How does a binder grip a site where exposed strands offer backbone and nonpolar side chains, while the neighbouring helix and loops bring polar and charged groups? It has to cover the greasy surface without leaving those groups unpartnered. That is the problem this flavin reductase family protein from the Rhizobium/Agrobacterium group poses to a nanobody.

The target: MIDNKAALKSQFLSGMGRVAAPVCIVATDGPAGRAGITITAMSSVSADGDRPTLLICLNQASRTCQALQENRRFTLNVLNAHKHIATADAFAGRFGTFLPDKFEMGDWMTNRFGIPELKEATAVFHCEVAFAQPVGTHMVIIAEVDEATEAEGARALVYCCREYRCP

The starting nanobody: QVQLVESGGGLVQVGGSLRLSCVVSGSVSFSNQIGWYRQAPGKRREMVADIYPLGGTFYAGSVKGRFTISRDNAKKTSYLQMNNVKPEDTGVYYCRLWYGQSYWGQGTQVTVSS

The two are predicted to dock like this:
Amino acid sequence: MIDNKAALKSQFLSGMGRVAAPVCIVATDGPAGRAGITITAMSSVSADGDRPTLLICLNQASRTCQALQENRRFTLNVLNAHKHIATADAFAGRFGTFLPDKFEMGDWMTNRFGIPELKEATAVFHCEVAFAQPVGTHMVIIAEVDEATEAEGARALVYCCREYRCP
Amino acid sequence: QVQLVESGGGLVQVGGSLRLSCVVSGSVSFSNQIGWYRQAPGKRREMVADIYPLGGTFYAGSVKGRFTISRDNAKKTSYLQMNNVKPEDTGVYYCRLWYGQSYWGQGTQVTVSS
């Protein structure tokens, strides 16, 4: 029973909190500099055509969204439930000014495009922005995938019911 | 089939102005995302400016305030107005349209001389 806009927003956020989502870090580098952010808003789009596609949503105000629009390339790092909880928190901004360089959290290397990728991530998708559209406070981004890797035996970090979980 | 043809490149003096055009033809919606990229010798192709499908623009930091992207939907044409050009603006300029995949023009050379 929807009675007003404030109640609908609260009901929406509550419902979305029940949806299990993979915890990922978007990382980019290039002319606009290195940046990264923890997200849960990702999905595959299509495996057809020359390159598979995926979708992410980033807050338009974030440094990562701003940098990515210029840099064009990013990795989508699906986090490892046994290794990357602190990394997830760091890239979600939970340490604030106590951690001036988020990339000090986690074991990062540079891929062949010059973009950070997270060692031992459950999966890493190496992406190039194909399409971007502002929607409200967020940017909807479709990206084409050049390369995908995975860590054998790793379990994805999941976010559900306001908690990290290991499936 | 989709074709993008850039024009308007050439020699321009430092501090000068130049307008590039990109005409899009073929079986595509011109209302999709269209942008301009550039490539200097020995460097990667880099984004210069984008215009979003539903309006609004984005500019690389190195050109913000100096370059303006626009489009004329009736003519299926995008423009890049380059003002106060600098030597680092030298390169081949490409327009790009994304419509399920990227479509690129052949490029137009811009050379900034002192």

None of these binders has been made or assayed, so structures and outcomes alike are computed. Numbering runs sequentially along each chain, and residues are the binder's unless marked as the target's.

At the start, Q33, Y52, P53, L54 and W98 lie along target A130 to P134. F58 rests on the helix at target Q69 and E70, while Y37, M47 and D50 gather around target R72. This design is our first lead.

What's the likely effect of L54D?

Result: Likely a large loss in binding. In CDR2, L54 lies against target Q133 and hydrogen-bonds to it through the backbone. The mutant has no reliable pose, but a short, charged aspartate plausibly cannot replace leucine's packing.

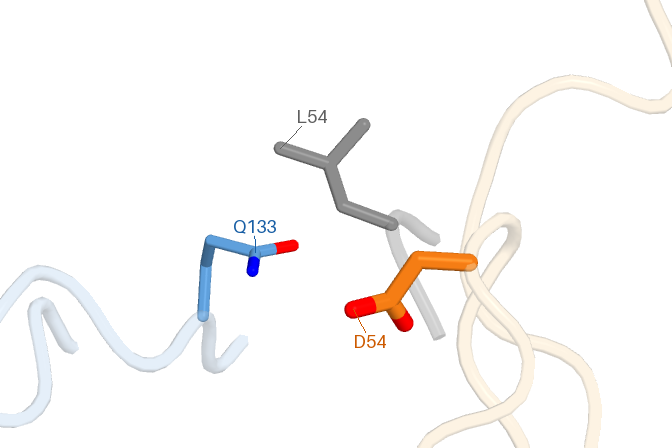
L54D overlaid on the lead's pose beside target Q133, with the old side chain gray, the new one orange and the target blue. In every panel, a dashed line is a polar contact in that particular model; the text counts only contacts that most of the models share.

Is Q33N+Q101R predicted to bind more strongly?

Result: Yes, it appears to, and it becomes the current lead. In CDR1, N33 keeps the hydrogen bond to the backbone of target A132 but gives up packing on target F131. In CDR3, Q101 only grazes target E144, while R101 grazes target D50 too. The binder's own D50 loses its salt bridge to target R72. A positive charge near two acids may help, though neither substitution is tested alone.

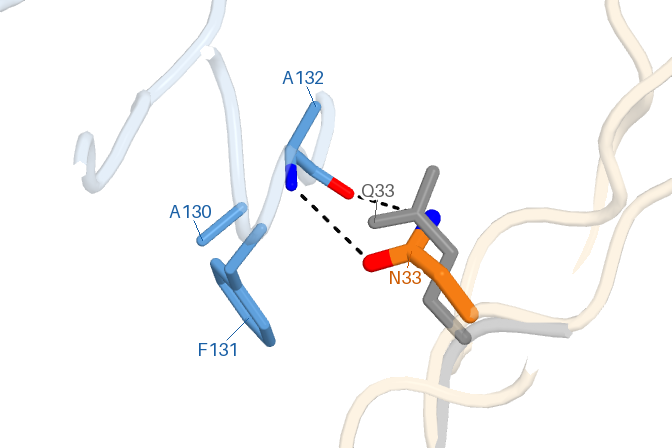
Q33N beside target A130, F131 and A132.

Can W98F+R101E out-bind the current lead?

Result: No, it is predicted to fall far short. In the lead, W98 of CDR3 covers target A130 and F131; the mutant cannot be placed with confidence. A smaller ring may cover less, and glutamate may be repelled by target D50 and E144.

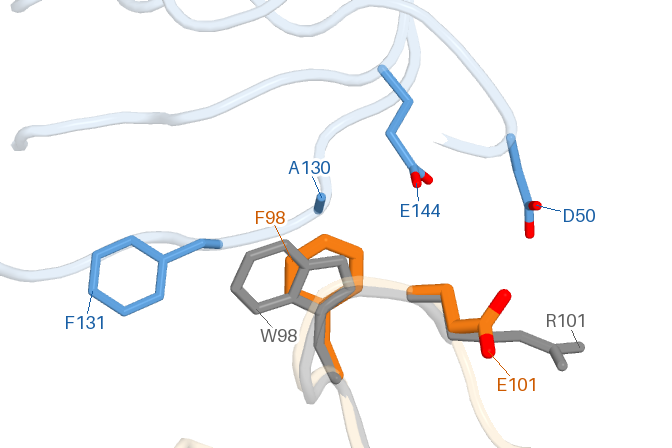
W98F+R101E overlaid on the lead's pose, with target D50, A130, F131 and E144.

In what direction, if any, would F30G move binding?

Result: Upward, by prediction, and we carry it forward. Neither residue at this CDR1 position holds a steady target contact, although P53 gains packing on target Q133. Glycine may let the loop settle differently, but direct contacts do not explain the gain.

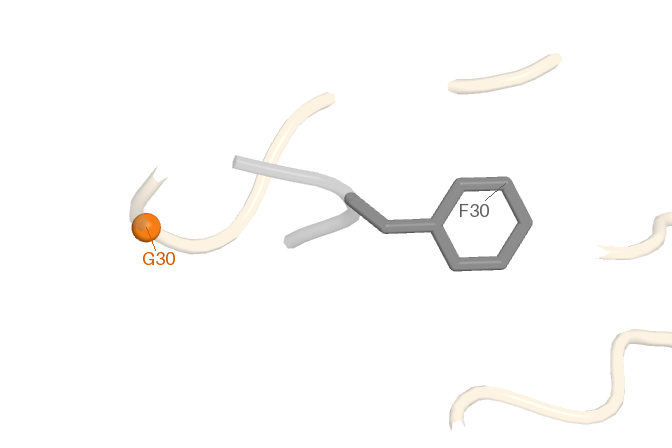
F30G, with the old binder overlaid on the new pose and no target residue near enough to draw.

What should we expect from N33H?

Result: Likely a large loss in binding. Histidine keeps asparagine's bond to the backbone of target A132 and adds packing on target F131 and A132. Contacts also appear elsewhere, including the salt bridge to target R72. These gains do not explain the loss, a warning that more contacts need not mean a better design.

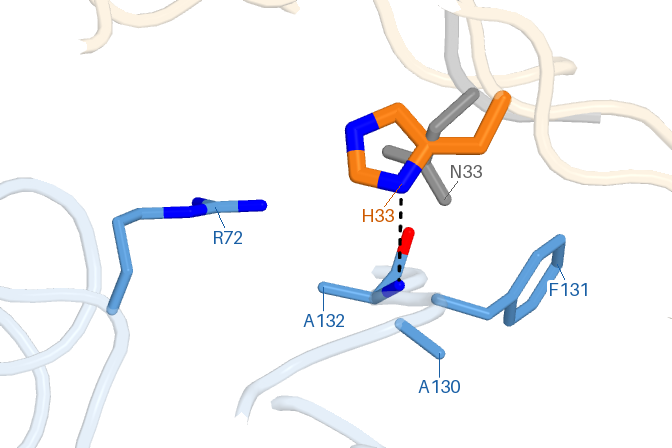
N33H among target R72, A130, F131 and A132.

Is N33K predicted to bind more strongly?

Result: No, it appears to bind far more weakly. No dependable pose emerges. A long, positive lysine may fit poorly where asparagine meets the backbone of target A132, especially with target R72 nearby.

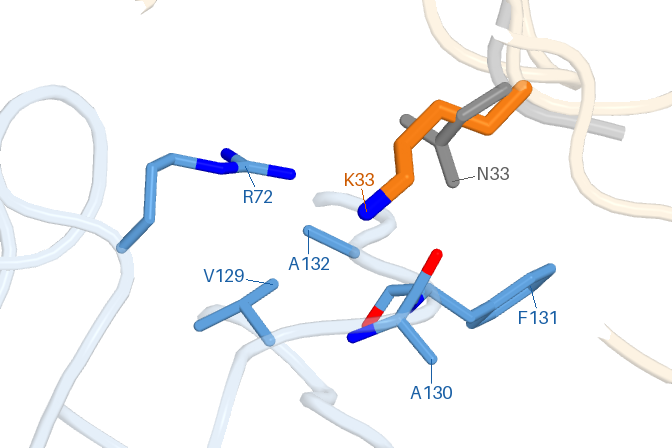
N33K overlaid on the lead's pose, near target R72 and V129 to A132.

Can S31I+W98Y out-bind the current lead?

Result: Yes, in the prediction it can, and it takes over as lead. S31 has no steady contact, whereas I31 brings a nonpolar CDR1 side chain against target F131. Y98 still covers target A130 and F131, and adds packing and a hydrogen bond with target E144. Meanwhile N33 trades its bond to the target backbone for contact with target F131, M47 reaches target E70, and R96 loses packing on target A130. Either substitution, or both, could supply the gain.

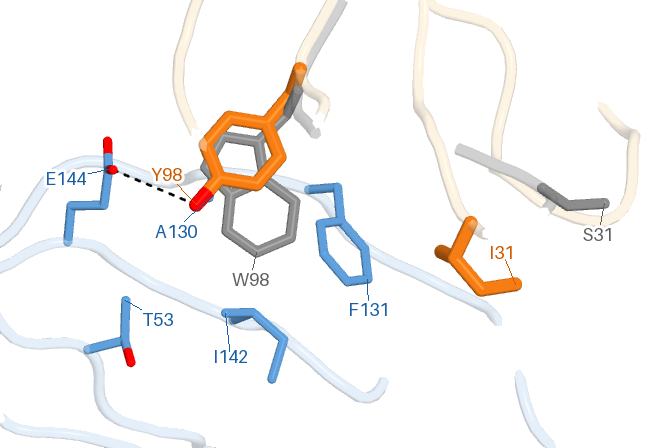
S31I+W98Y with target T53, A130, F131, I142 and E144.

Which way, if any, would L54R move binding?

Result: Sharply downward, by prediction. Leucine's contact with target Q133 gives way to an uncertain pose. Since both charges fare badly here, the position probably prefers a nonpolar side chain.

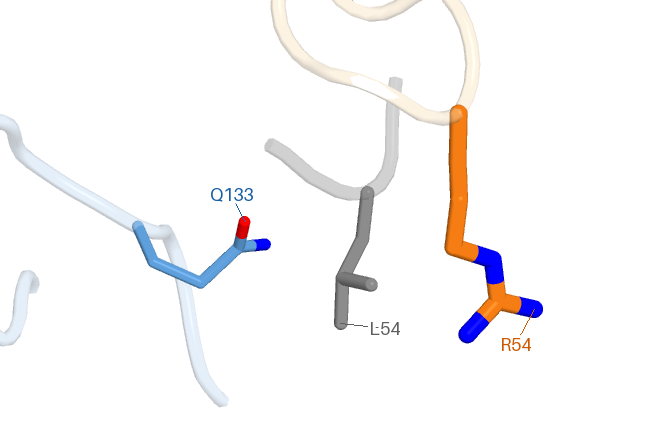
L54R overlaid on the lead's pose beside target Q133.

What's the likely effect of Y52F?

Result: Likely a large drop in binding. This CDR2 ring still sits against target A132, P134 and M139, but the hydrogen bond to target Q69 goes with the hydroxyl. That bond seems important, since restored links from N33 to target A132 and from D50 to target R72 do not compensate.

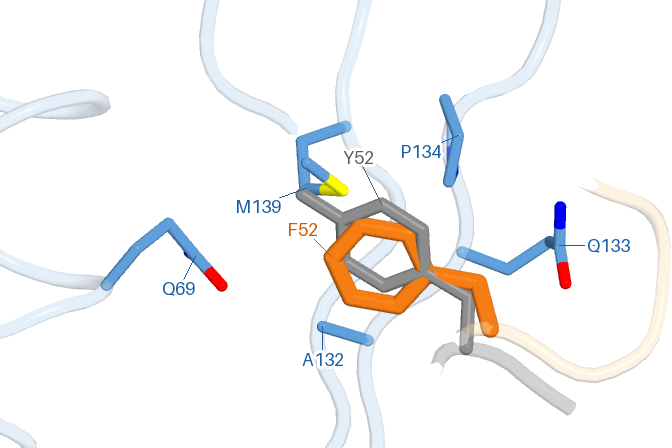
Y52F with target Q69, A132, Q133, P134 and M139.

Is Y98F predicted to bind more tightly?

Result: No, it appears much weaker. Phenylalanine keeps the packing on target A130, F131 and E144 but cannot hydrogen-bond to the glutamate. S102 bonds to that residue instead, and the salt bridge to target R72 returns, yet neither seems to replace the tyrosine hydroxyl.

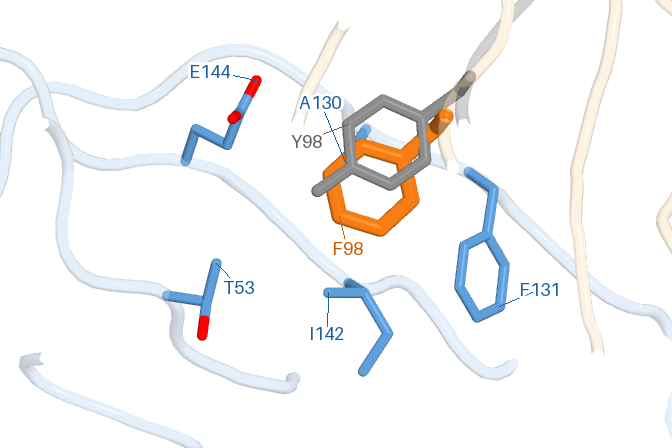
Y98F with target T53, A130, F131, I142 and E144.

Can Y98F+R101N out-bind the current lead?

Result: No, its computed binding falls far short. F98 reaches target I142 but again lacks the bond to target E144. In the current lead, R101 forms a salt bridge with target D50; N101 instead touches that residue and bonds to its backbone. Contacts gained by D50, R96 and S102 bring no rescue. Because Y98F is costly alone, we cannot assign R101N its share.

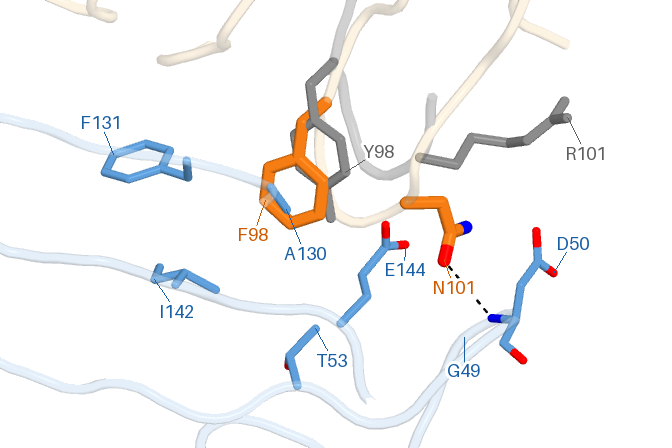
Y98F+R101N near target D50, A130, F131, I142 and E144.

In what direction, if any, would N33Y+Y98H move binding?

Result: Steeply downward in the model. The lead touches target F131 from both positions, whereas the mutant finds no convincing pose. Tyrosine may crowd position 33, and the shorter histidine may miss target E144.

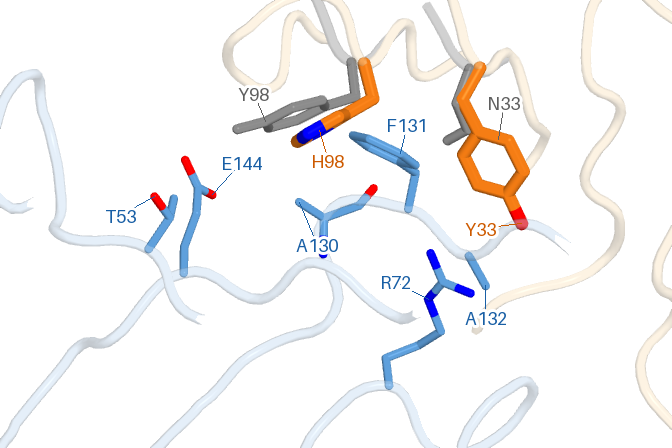
N33Y+Y98H overlaid on the lead's pose, near target R72, A130, F131, A132 and E144.

What is F58W likely to do?

Result: Likely weaken binding greatly. Tryptophan retains this CDR2 position's packing on target Q69 and E70, and adds a hydrogen bond to the glutamine. However, Y37 loses its bond to target R72, and M47 and A60 come off target E70. The larger ring may push the neighbouring framework away.

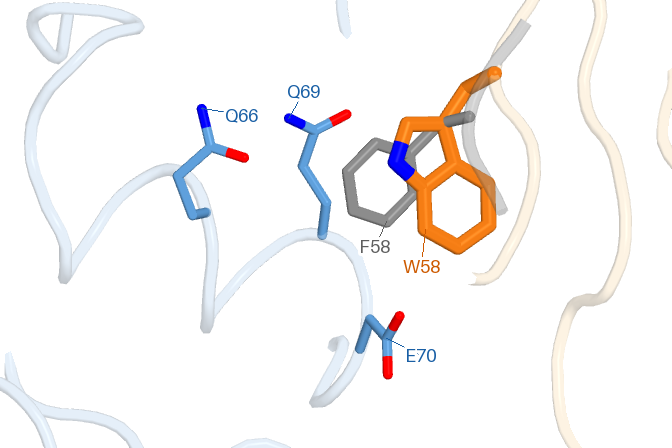
F58W beside target Q66, Q69 and E70.

Is Y52T predicted to bind more strongly?

Result: No, it looks far weaker, with no trustworthy pose. Threonine has a hydroxyl, but is probably too short to reach target Q69 or to cover target A132, P134 and M139 as tyrosine does.

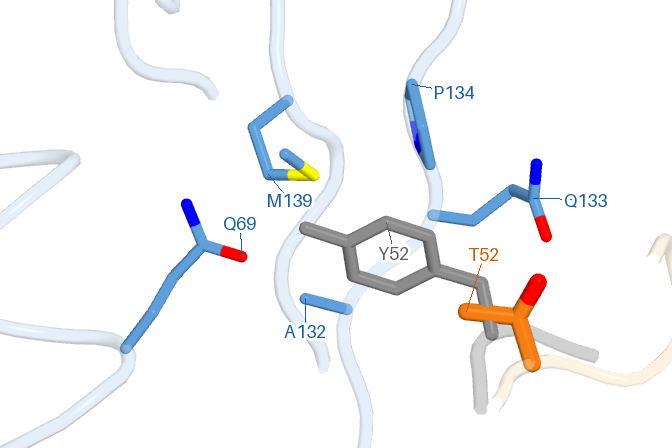
Y52T overlaid on the lead's pose, with target Q69, A132, P134 and M139.

Can F58Y out-bind the current lead?

Result: No, it is expected to fall far behind. Phenylalanine lies against target Q69 and E70, and an added hydroxyl may lack room or a partner there. With the mutant's pose uncertain, that remains a guess.

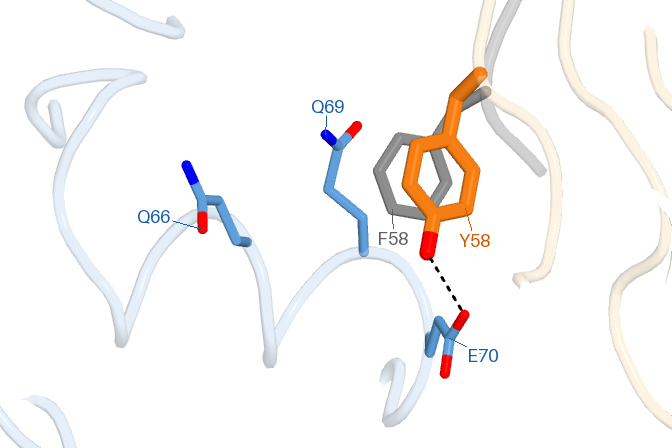
F58Y beside target Q66, Q69 and E70.

Which way, if any, would Y52F+P53T move binding?

Result: Far downward, by prediction, and without a reliable pose. The mutant removes both the hydroxyl that bonds to target Q69 and the proline against target F131 and Q133. Proline may also shape CDR2, but Y52F alone could account for the loss.

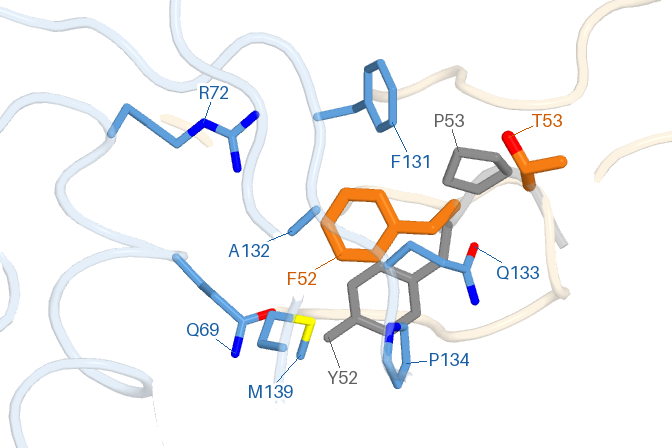
Y52F+P53T overlaid on the lead's pose, near target Q69, F131, Q133, P134 and M139.

What's the likely effect of I31L+N33D?

Result: Likely a large loss in binding. Both original residues lean on target F131, and the mutant cannot be confidently placed. Leucine's different branching may fit less well, or aspartate may be costly to bury beside the ring.

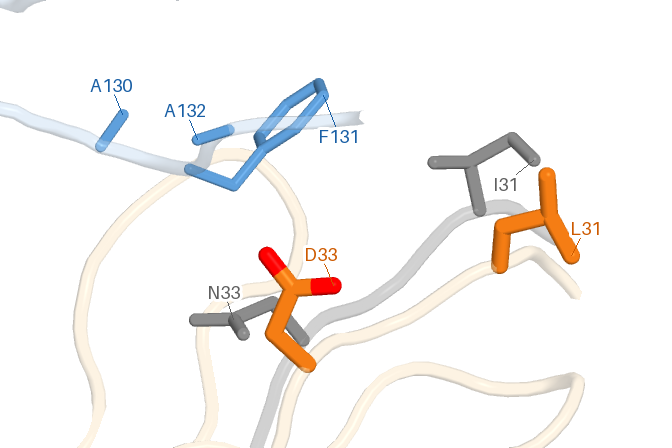
I31L+N33D overlaid on the lead's pose, with target A130, F131 and A132.

Is F58Q+Y98F predicted to bind more strongly?

Result: No, it appears far weaker and has no clear pose. It gives up the ring against target Q69 and E70 along with the hydroxyl that bonds to target E144. Since Y98F is damaging by itself, the effect of F58Q is unresolved.

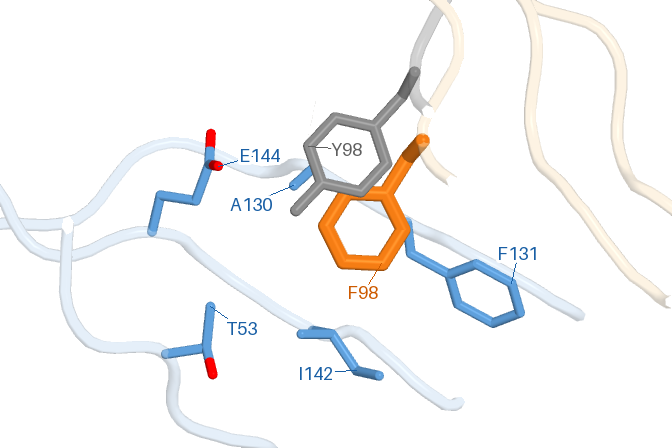
Y98F near target T53, A130, F131, I142 and E144.

The best design overall is F30G+S31I+Q33N+W98Y+Q101R. It has a confidently modelled interface and is predicted to bind far better than the start.

Its sequence: QVQLVESGGGLVQVGGSLRLSCVVSGSVSGINNIGWYRQAPGKRREMVADIYPLGGTFYAGSVKGRFTISRDNAKKTSYLQMNNVKPEDTGVYYCRLYYGRSYWGQGTQVTVSS

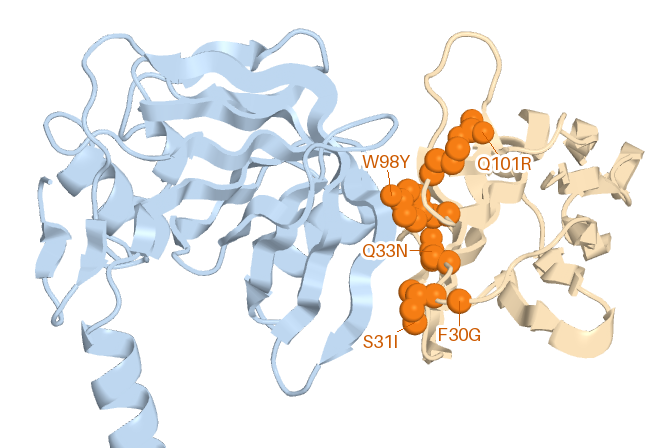
The final complex, with the target pale blue, the binder pale orange and side chains that differ from the start as orange spheres.

So what does this target want? The predictions favor covering target F131 with I31, N33, P53 and Y98. They favor tyrosine at 52 and 98, where the rings pack on the strands and the hydroxyls reach target Q69 and E144, respectively. They prefer a small, neutral amide at 33, leucine at 54, glycine at 30, and phenylalanine at 58, with the framework contacts to target E70 and R72 intact. Arginine at 101 complements target D50, although its benefit, like that of I31, is never isolated.

The predictions disfavor removing either tyrosine hydroxyl, charging position 54, enlarging the ring at 58, and placing histidine or lysine at 33. Extra contacts elsewhere do not appear to repay those losses.